A site that mixes oily and charged side chains poses two chemical problems at once: a binder has to cover the nonpolar surface, and it has to leave the nearby charges either paired or open to water. The target here, a YgiT-type zinc finger protein from Paenibacillus, presented such a site, a largely helical surface on which leucines and aromatic rings lay among aspartates and arginines.

The target sequence was: MQKQCQCGEPMGLELRKVIYASKVEILHVPVFSCPSCFSSEVLQHVTKDIKELLQSLGSKPAPRRISFARNNELAEIIRKLVLEEADNPNVDWQSALEERMELRINLLLDLYRYARSLGDEDWMNDVEKRLVQLSGFTSKSVFTNTKN

The starting design was a 72-residue minibinder: SRIRQLYFALRVARELGDERRFREIFLRKFGASPATEALYESIVERYERAAESGDYDFDEDQEALEAFLRSQ

Each step made one swap in the best design so far and was compared with that design. Structures and outcomes alike reflected how a structure prediction model saw the interface, and none was measured in a laboratory.

The first step changed binder phenylalanine 8 to arginine in helix 1, where the ring had rested against target Asp110. Computed binding stayed about level, and the starting design was retained. Arg8 formed a salt bridge with the same aspartate, so the charge pair probably just made up for the lost packing.

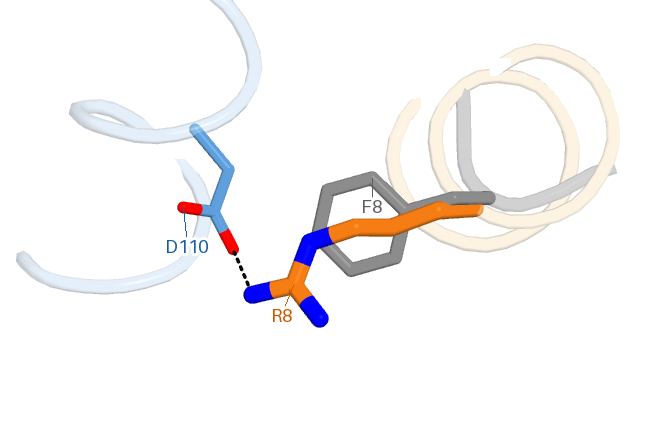
Phenylalanine 8 to arginine beside target Asp110, with the old side chain in gray, the new one in orange and the target residue in blue. These views use one predicted model apiece and draw its polar contacts as dashes; some don't hold up in repeat predictions, and the text doesn't count them.

Next, binder aspartate 18 was swapped to phenylalanine. This helix 2 residue had touched target Leu111, hydrogen-bonded to Trp123 and formed a salt bridge with Arg130, while lying near the like charge of Asp126. Computed binding fell sharply. The model could no longer place the binder reliably, plausibly because a phenyl ring could supply neither polar interaction.

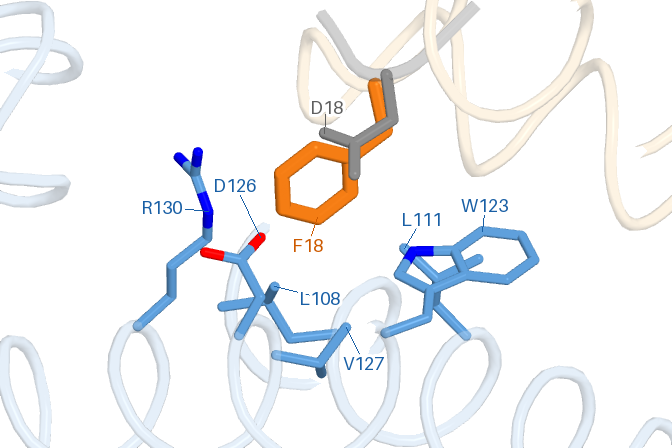
Aspartate 18 to phenylalanine, with target Leu111, Trp123, Asp126 and Arg130.

Further along helix 2, a swap of isoleucine 25 to leucine altered a binder side chain that had leaned on target Trp123. By the model, the variant was less likely to bind. Its position on the target became uncertain. Since the two residues are isomers, the likely cause was shape, with the branch moved one carbon further from the backbone.

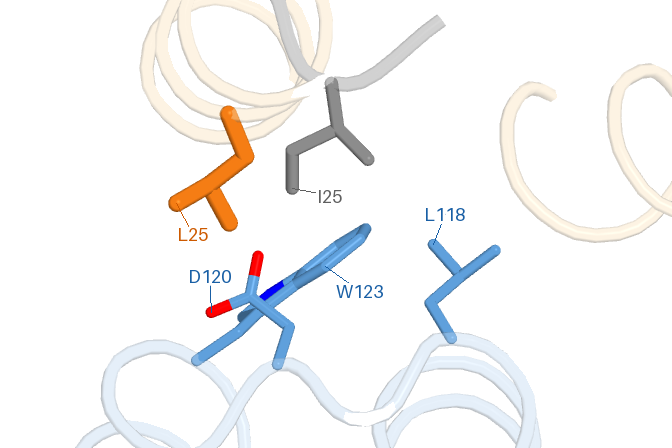
Isoleucine 25 to leucine, with target Leu118, Asp120 and Trp123.

The fourth step took binder aspartate 18 to tyrosine, replacing the carboxylate that had linked target Trp123 and Arg130. Computed binding went down, and no dependable arrangement of the complex emerged. Tyrosine can form hydrogen bonds, but its neutral hydroxyl at the end of a large ring was presumably a poor substitute for a compact negative charge.

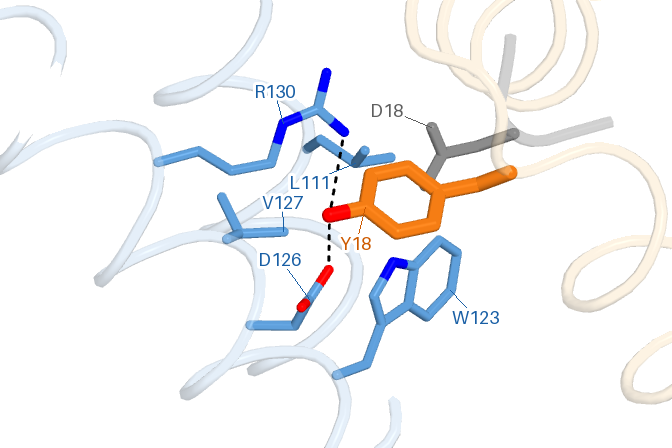
Aspartate 18 to tyrosine, near target Leu111, Trp123, Asp126 and Arg130.

In helix 1, binder leucine 16 was then changed to arginine. Its side chain had nestled among target Arg104, Leu107, Leu108 and Leu111, and its backbone had hydrogen-bonded to Arg130. The model judged this variant much less likely to bind and could not settle on a placement. A positive charge was probably ill suited to a cluster of leucines flanked by arginines.

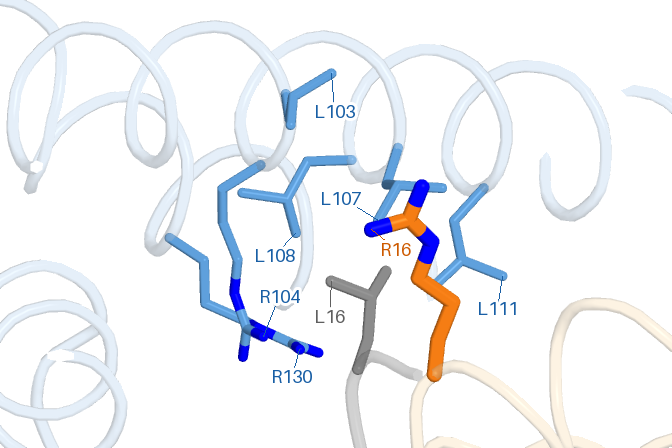
Leucine 16 to arginine, laid onto the earlier design's pose, with target Arg104, Leu107, Leu108, Leu111 and Arg130.

A swap of aspartate 18 to glutamine put an amide where the binder's acid had met target Trp123 and Arg130. The result was a decline in computed binding, with no trustworthy picture of the new contacts. Glutamine is longer and uncharged, which suggested that polarity alone was not enough here.

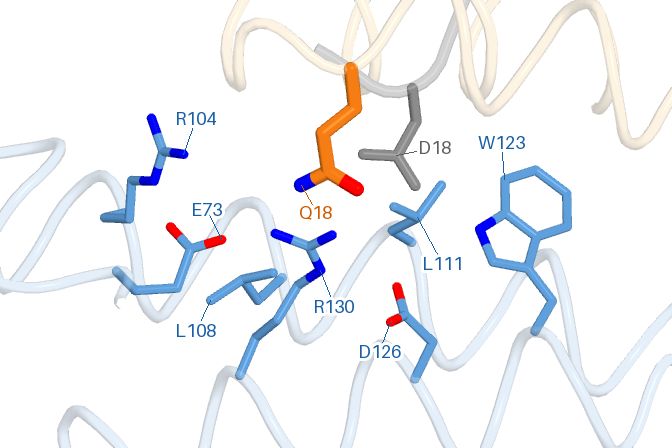
Aspartate 18 to glutamine, among target Leu111, Trp123, Asp126 and Arg130.

The seventh step changed binder leucine 16 to phenylalanine, at the spot lined by target Arg104, Leu107, Leu108 and Leu111. Computed binding dropped steeply, and the docking became unreliable. Because the side chain remained hydrophobic, the loss pointed to fit: a broad, rigid ring may not have matched the space that leucine filled.

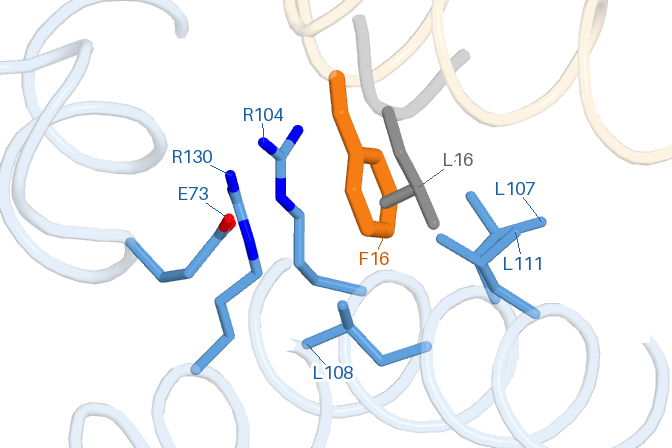
Leucine 16 to phenylalanine, with target Arg104, Leu107, Leu108 and Leu111.

Arginine 28 to tyrosine followed, at a binder helix 2 position that had made a salt bridge with Asp120 in a target loop. Binding became less likely, by the model. No clear bound geometry was obtained, so either the missing charge or the added ring could have been responsible.

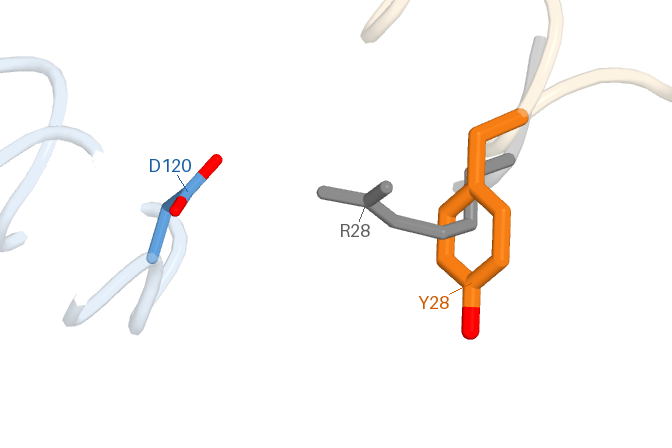
Arginine 28 to tyrosine, beside target Asp120.

The ninth step swapped binder glutamate 15 to histidine. The glutamate, in helix 1, had lain against target Leu107 and hydrogen-bonded through its backbone to Arg104. Computed binding decreased, and the model was unsure where the binder sat. A backbone bond does not require a particular side chain, so the cost may have come from altered packing or from removing a negative charge near target Arg104 and Lys80.

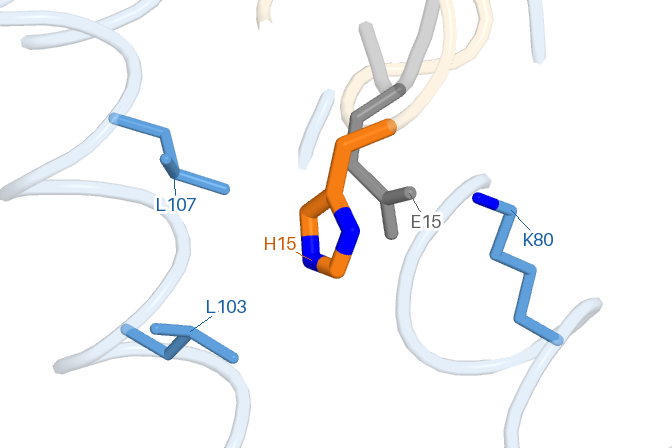
Glutamate 15 to histidine, with target Lys80, Leu103 and Leu107.

Binder lysine 29, which had reached from helix 2 to pack against target Leu118, was changed to glutamine. Computed binding rose sharply, and this variant became the best design so far. Gln29 only grazed target Tyr114 and Leu118, so added contact hardly explained the gain. One possibility was that a neutral amide cost less than a charge to hold beside these largely nonpolar residues.

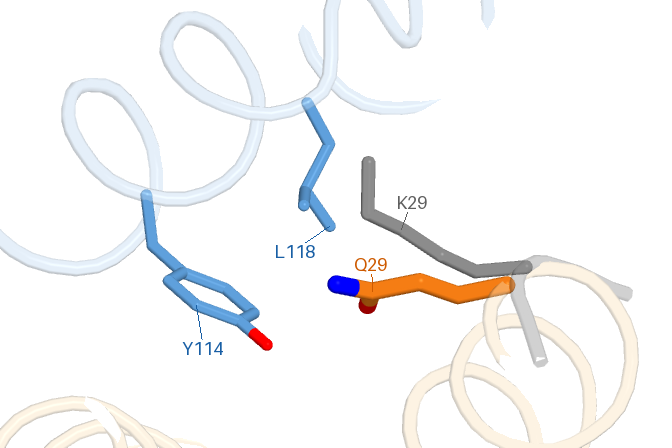
Lysine 29 to glutamine, with target Tyr114 and Leu118.

With Gln29 carried forward, the next step took binder phenylalanine 8 to leucine, replacing the ring that lay on target Asp110. By the model, the design was far less likely to bind. Leu8 kept no consistent contact with the target. Phenylalanine and arginine had both reached the aspartate, so leucine may simply have been too short.

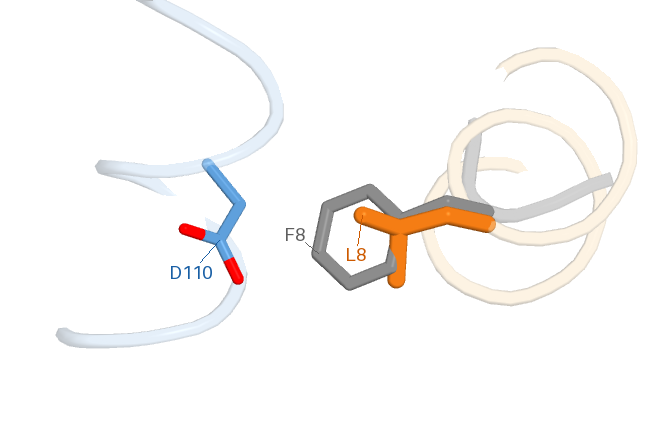
Phenylalanine 8 to leucine, beside target Asp110.

In helix 2, phenylalanine 22 to alanine exchanged a binder ring that had touched both target Tyr114 and Trp123 for a methyl group. A large fall in computed binding followed, and the complex lost its well-defined arrangement. Alanine presumably could not span the two aromatic residues and left a gap between them.

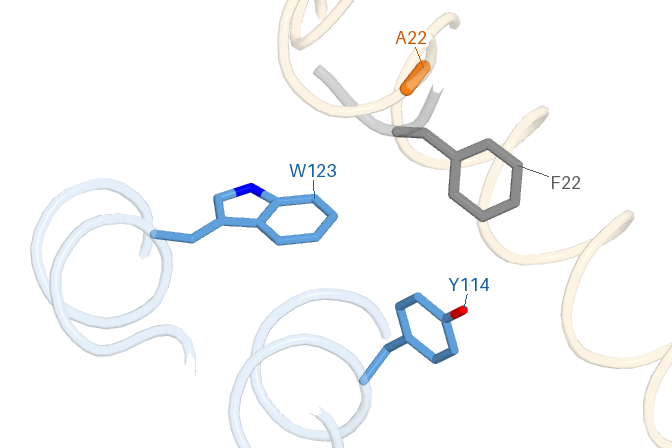
Phenylalanine 22 to alanine, with target Tyr114 and Trp123.

The thirteenth step changed arginine 46 to alanine in the binder's third helix, at a position with no lasting target contact. Computed binding went down by a wide margin. Ala46 did not engage the target either, so the contacts offered no explanation, although an effect on the binder's own fold was conceivable.

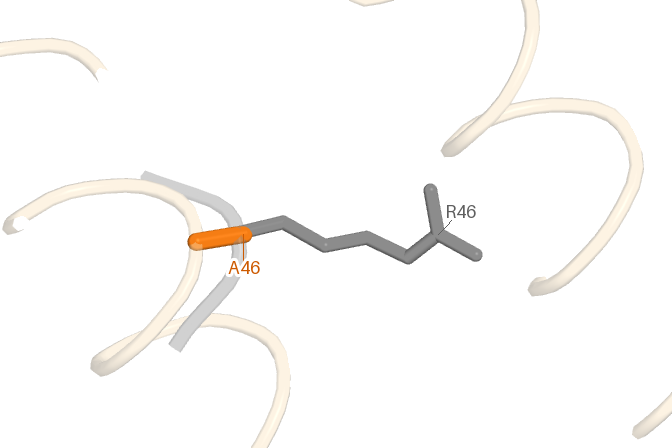
Arginine 46 to alanine, with no target residue close enough to be drawn.

Binder aspartate 18, still the partner of target Leu111, Trp123 and Arg130, was next swapped to valine. The model rated binding much less likely and gave no reliable placement. Valine is close to aspartate in size, so bulk alone seemed unable to explain the losses at this position. What all four replacements shared was the absence of the carboxylate.

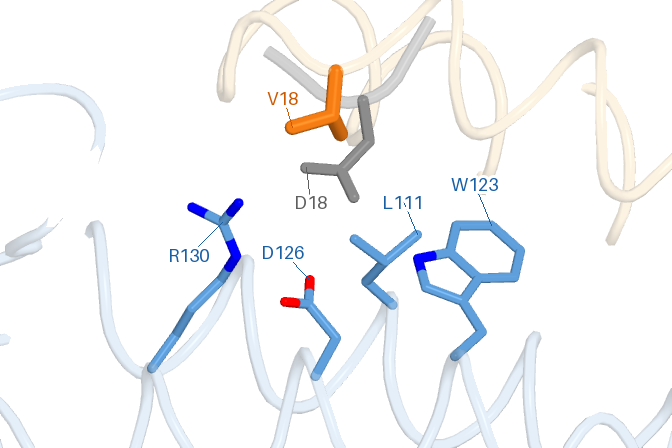
Aspartate 18 to valine, with target Leu111, Trp123, Asp126 and Arg130.

A swap of alanine 9 to leucine enlarged a binder helix 1 residue whose methyl group had sat against target Tyr114. Computed binding went down. Leu9 still touched the tyrosine, and binder Glu15 gained a backbone hydrogen bond to target Lys80. The larger side chain may have nudged the helix into a poorer fit, for which the extra bond did not compensate.

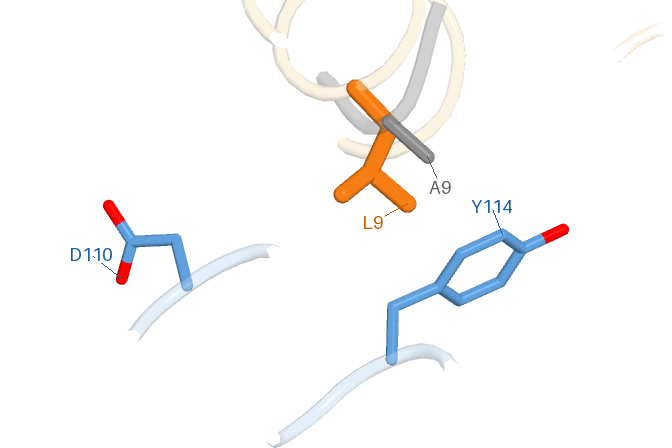
Alanine 9 to leucine, with target Asp110 and Tyr114.

The sixteenth step took binder leucine 39 to phenylalanine in helix 3, where the leucine had made no persistent contact with the target. The variant was more likely to bind, by the model, and became the best design so far. Phe39 also stayed out of the interface, leaving the gain unexplained by contacts. Better packing within the binder was one possible cause.

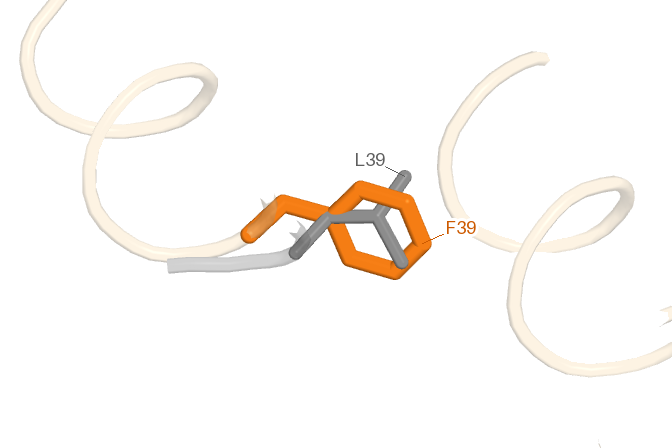
Leucine 39 to phenylalanine, with no target residue near enough to be shown.

In the design carrying Gln29 and Phe39, isoleucine 25 was changed to valine, shortening a side chain that rested on target Trp123. Computed binding went up, making this the best design so far. Val25 preserved the tryptophan contact. Valine branches next to the backbone, as isoleucine does and leucine does not, so the position appeared to favor that shape in its more compact form.

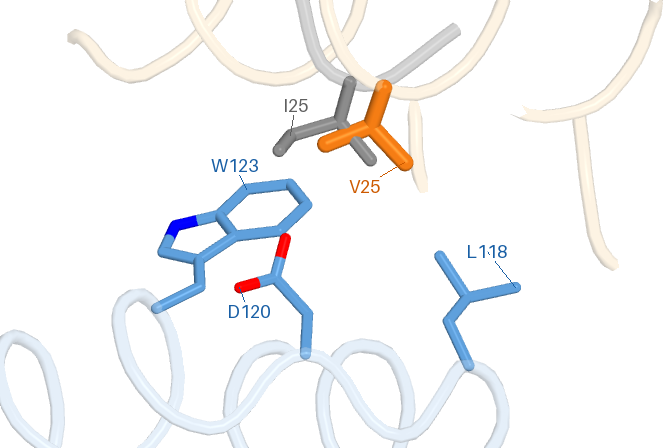
Isoleucine 25 to valine, with target Leu118, Asp120 and Trp123.

With Val25 also retained, binder arginine 28, the salt-bridge partner of target Asp120, was swapped to valine. Computed binding was essentially unchanged, and the swap was not kept. Val28 had no regular contact with the target, implying that this bridge was dispensable here. The earlier loss with tyrosine might therefore have reflected its ring, though the two swaps were made in different designs.

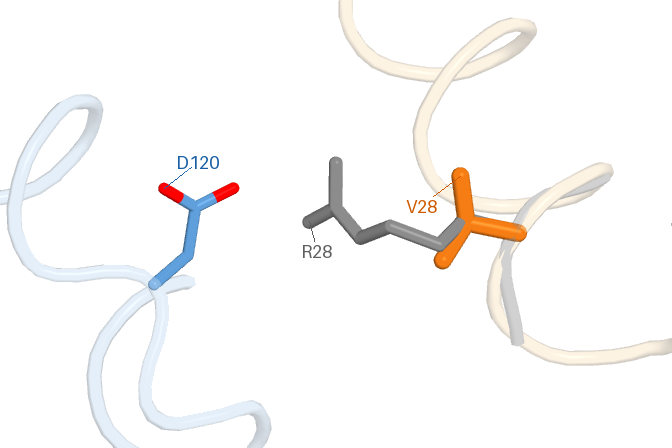
Arginine 28 to valine, beside target Asp120.

Leucine 16 to arginine was then applied to the binder bearing all three retained swaps, in which the leucine still sat among target Arg104, Leu107, Leu108 and Leu111. Computed binding fell heavily, and again the model found no convincing placement. The gains elsewhere apparently could not offset a charge in this nonpolar patch.

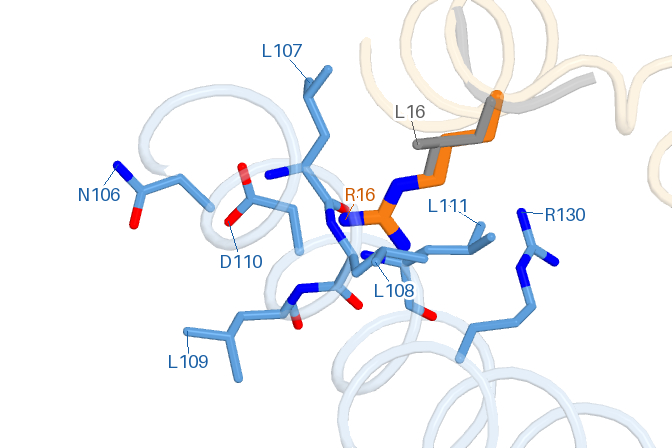
Leucine 16 to arginine, laid onto the earlier design's pose, with target Leu107, Leu108, Leu111 and Arg130.

The best design overall was that of the seventeenth step, combining lysine 29 to glutamine, leucine 39 to phenylalanine and isoleucine 25 to valine. By the model, it was far more likely to bind than the starting design, and its interface was predicted with confidence.

Its sequence was: SRIRQLYFALRVARELGDERRFREVFLRQFGASPATEAFYESIVERYERAAESGDYDFDEDQEALEAFLRSQ

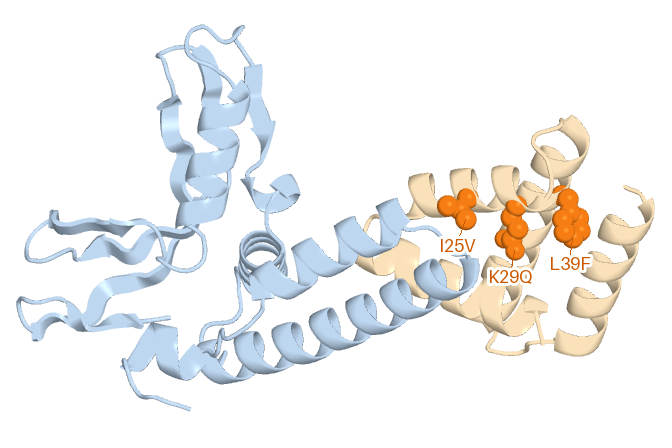
The whole final complex, with the target in pale blue, the binder in pale orange and the side chains that differ from the start as orange spheres.

Taken together, the predictions favored a binder that met this target with two helices and closely fitted side chains. On binder helix 1, Val12 and Leu16 covered the target's leucine patch, and position 16 did much better with leucine than with arginine or phenylalanine. Glutamate was preferred to histidine at position 15, a small residue suited position 9 against target Tyr114, and position 8 seemed to need enough reach to touch target Asp110.

On binder helix 2, the predictions favored aspartate at position 18 to pair with target Trp123 and Arg130, an aromatic ring at 22 against target Tyr114 and Trp123, a compact branched residue at 25, and neutral glutamine over lysine at 29. Binder Arg21 and Arg28 both paired with target Asp120 in the final complex, which may explain why the latter could give way to valine. Away from the interface, the model preferred Phe39 and Arg46 in the binder's third helix. The changes to avoid, on this evidence, were removing the carboxylate at 18, placing a charge or a ring at 16, trimming the rings at 8 and 22, and introducing a larger side chain at 9 or a tyrosine at 28.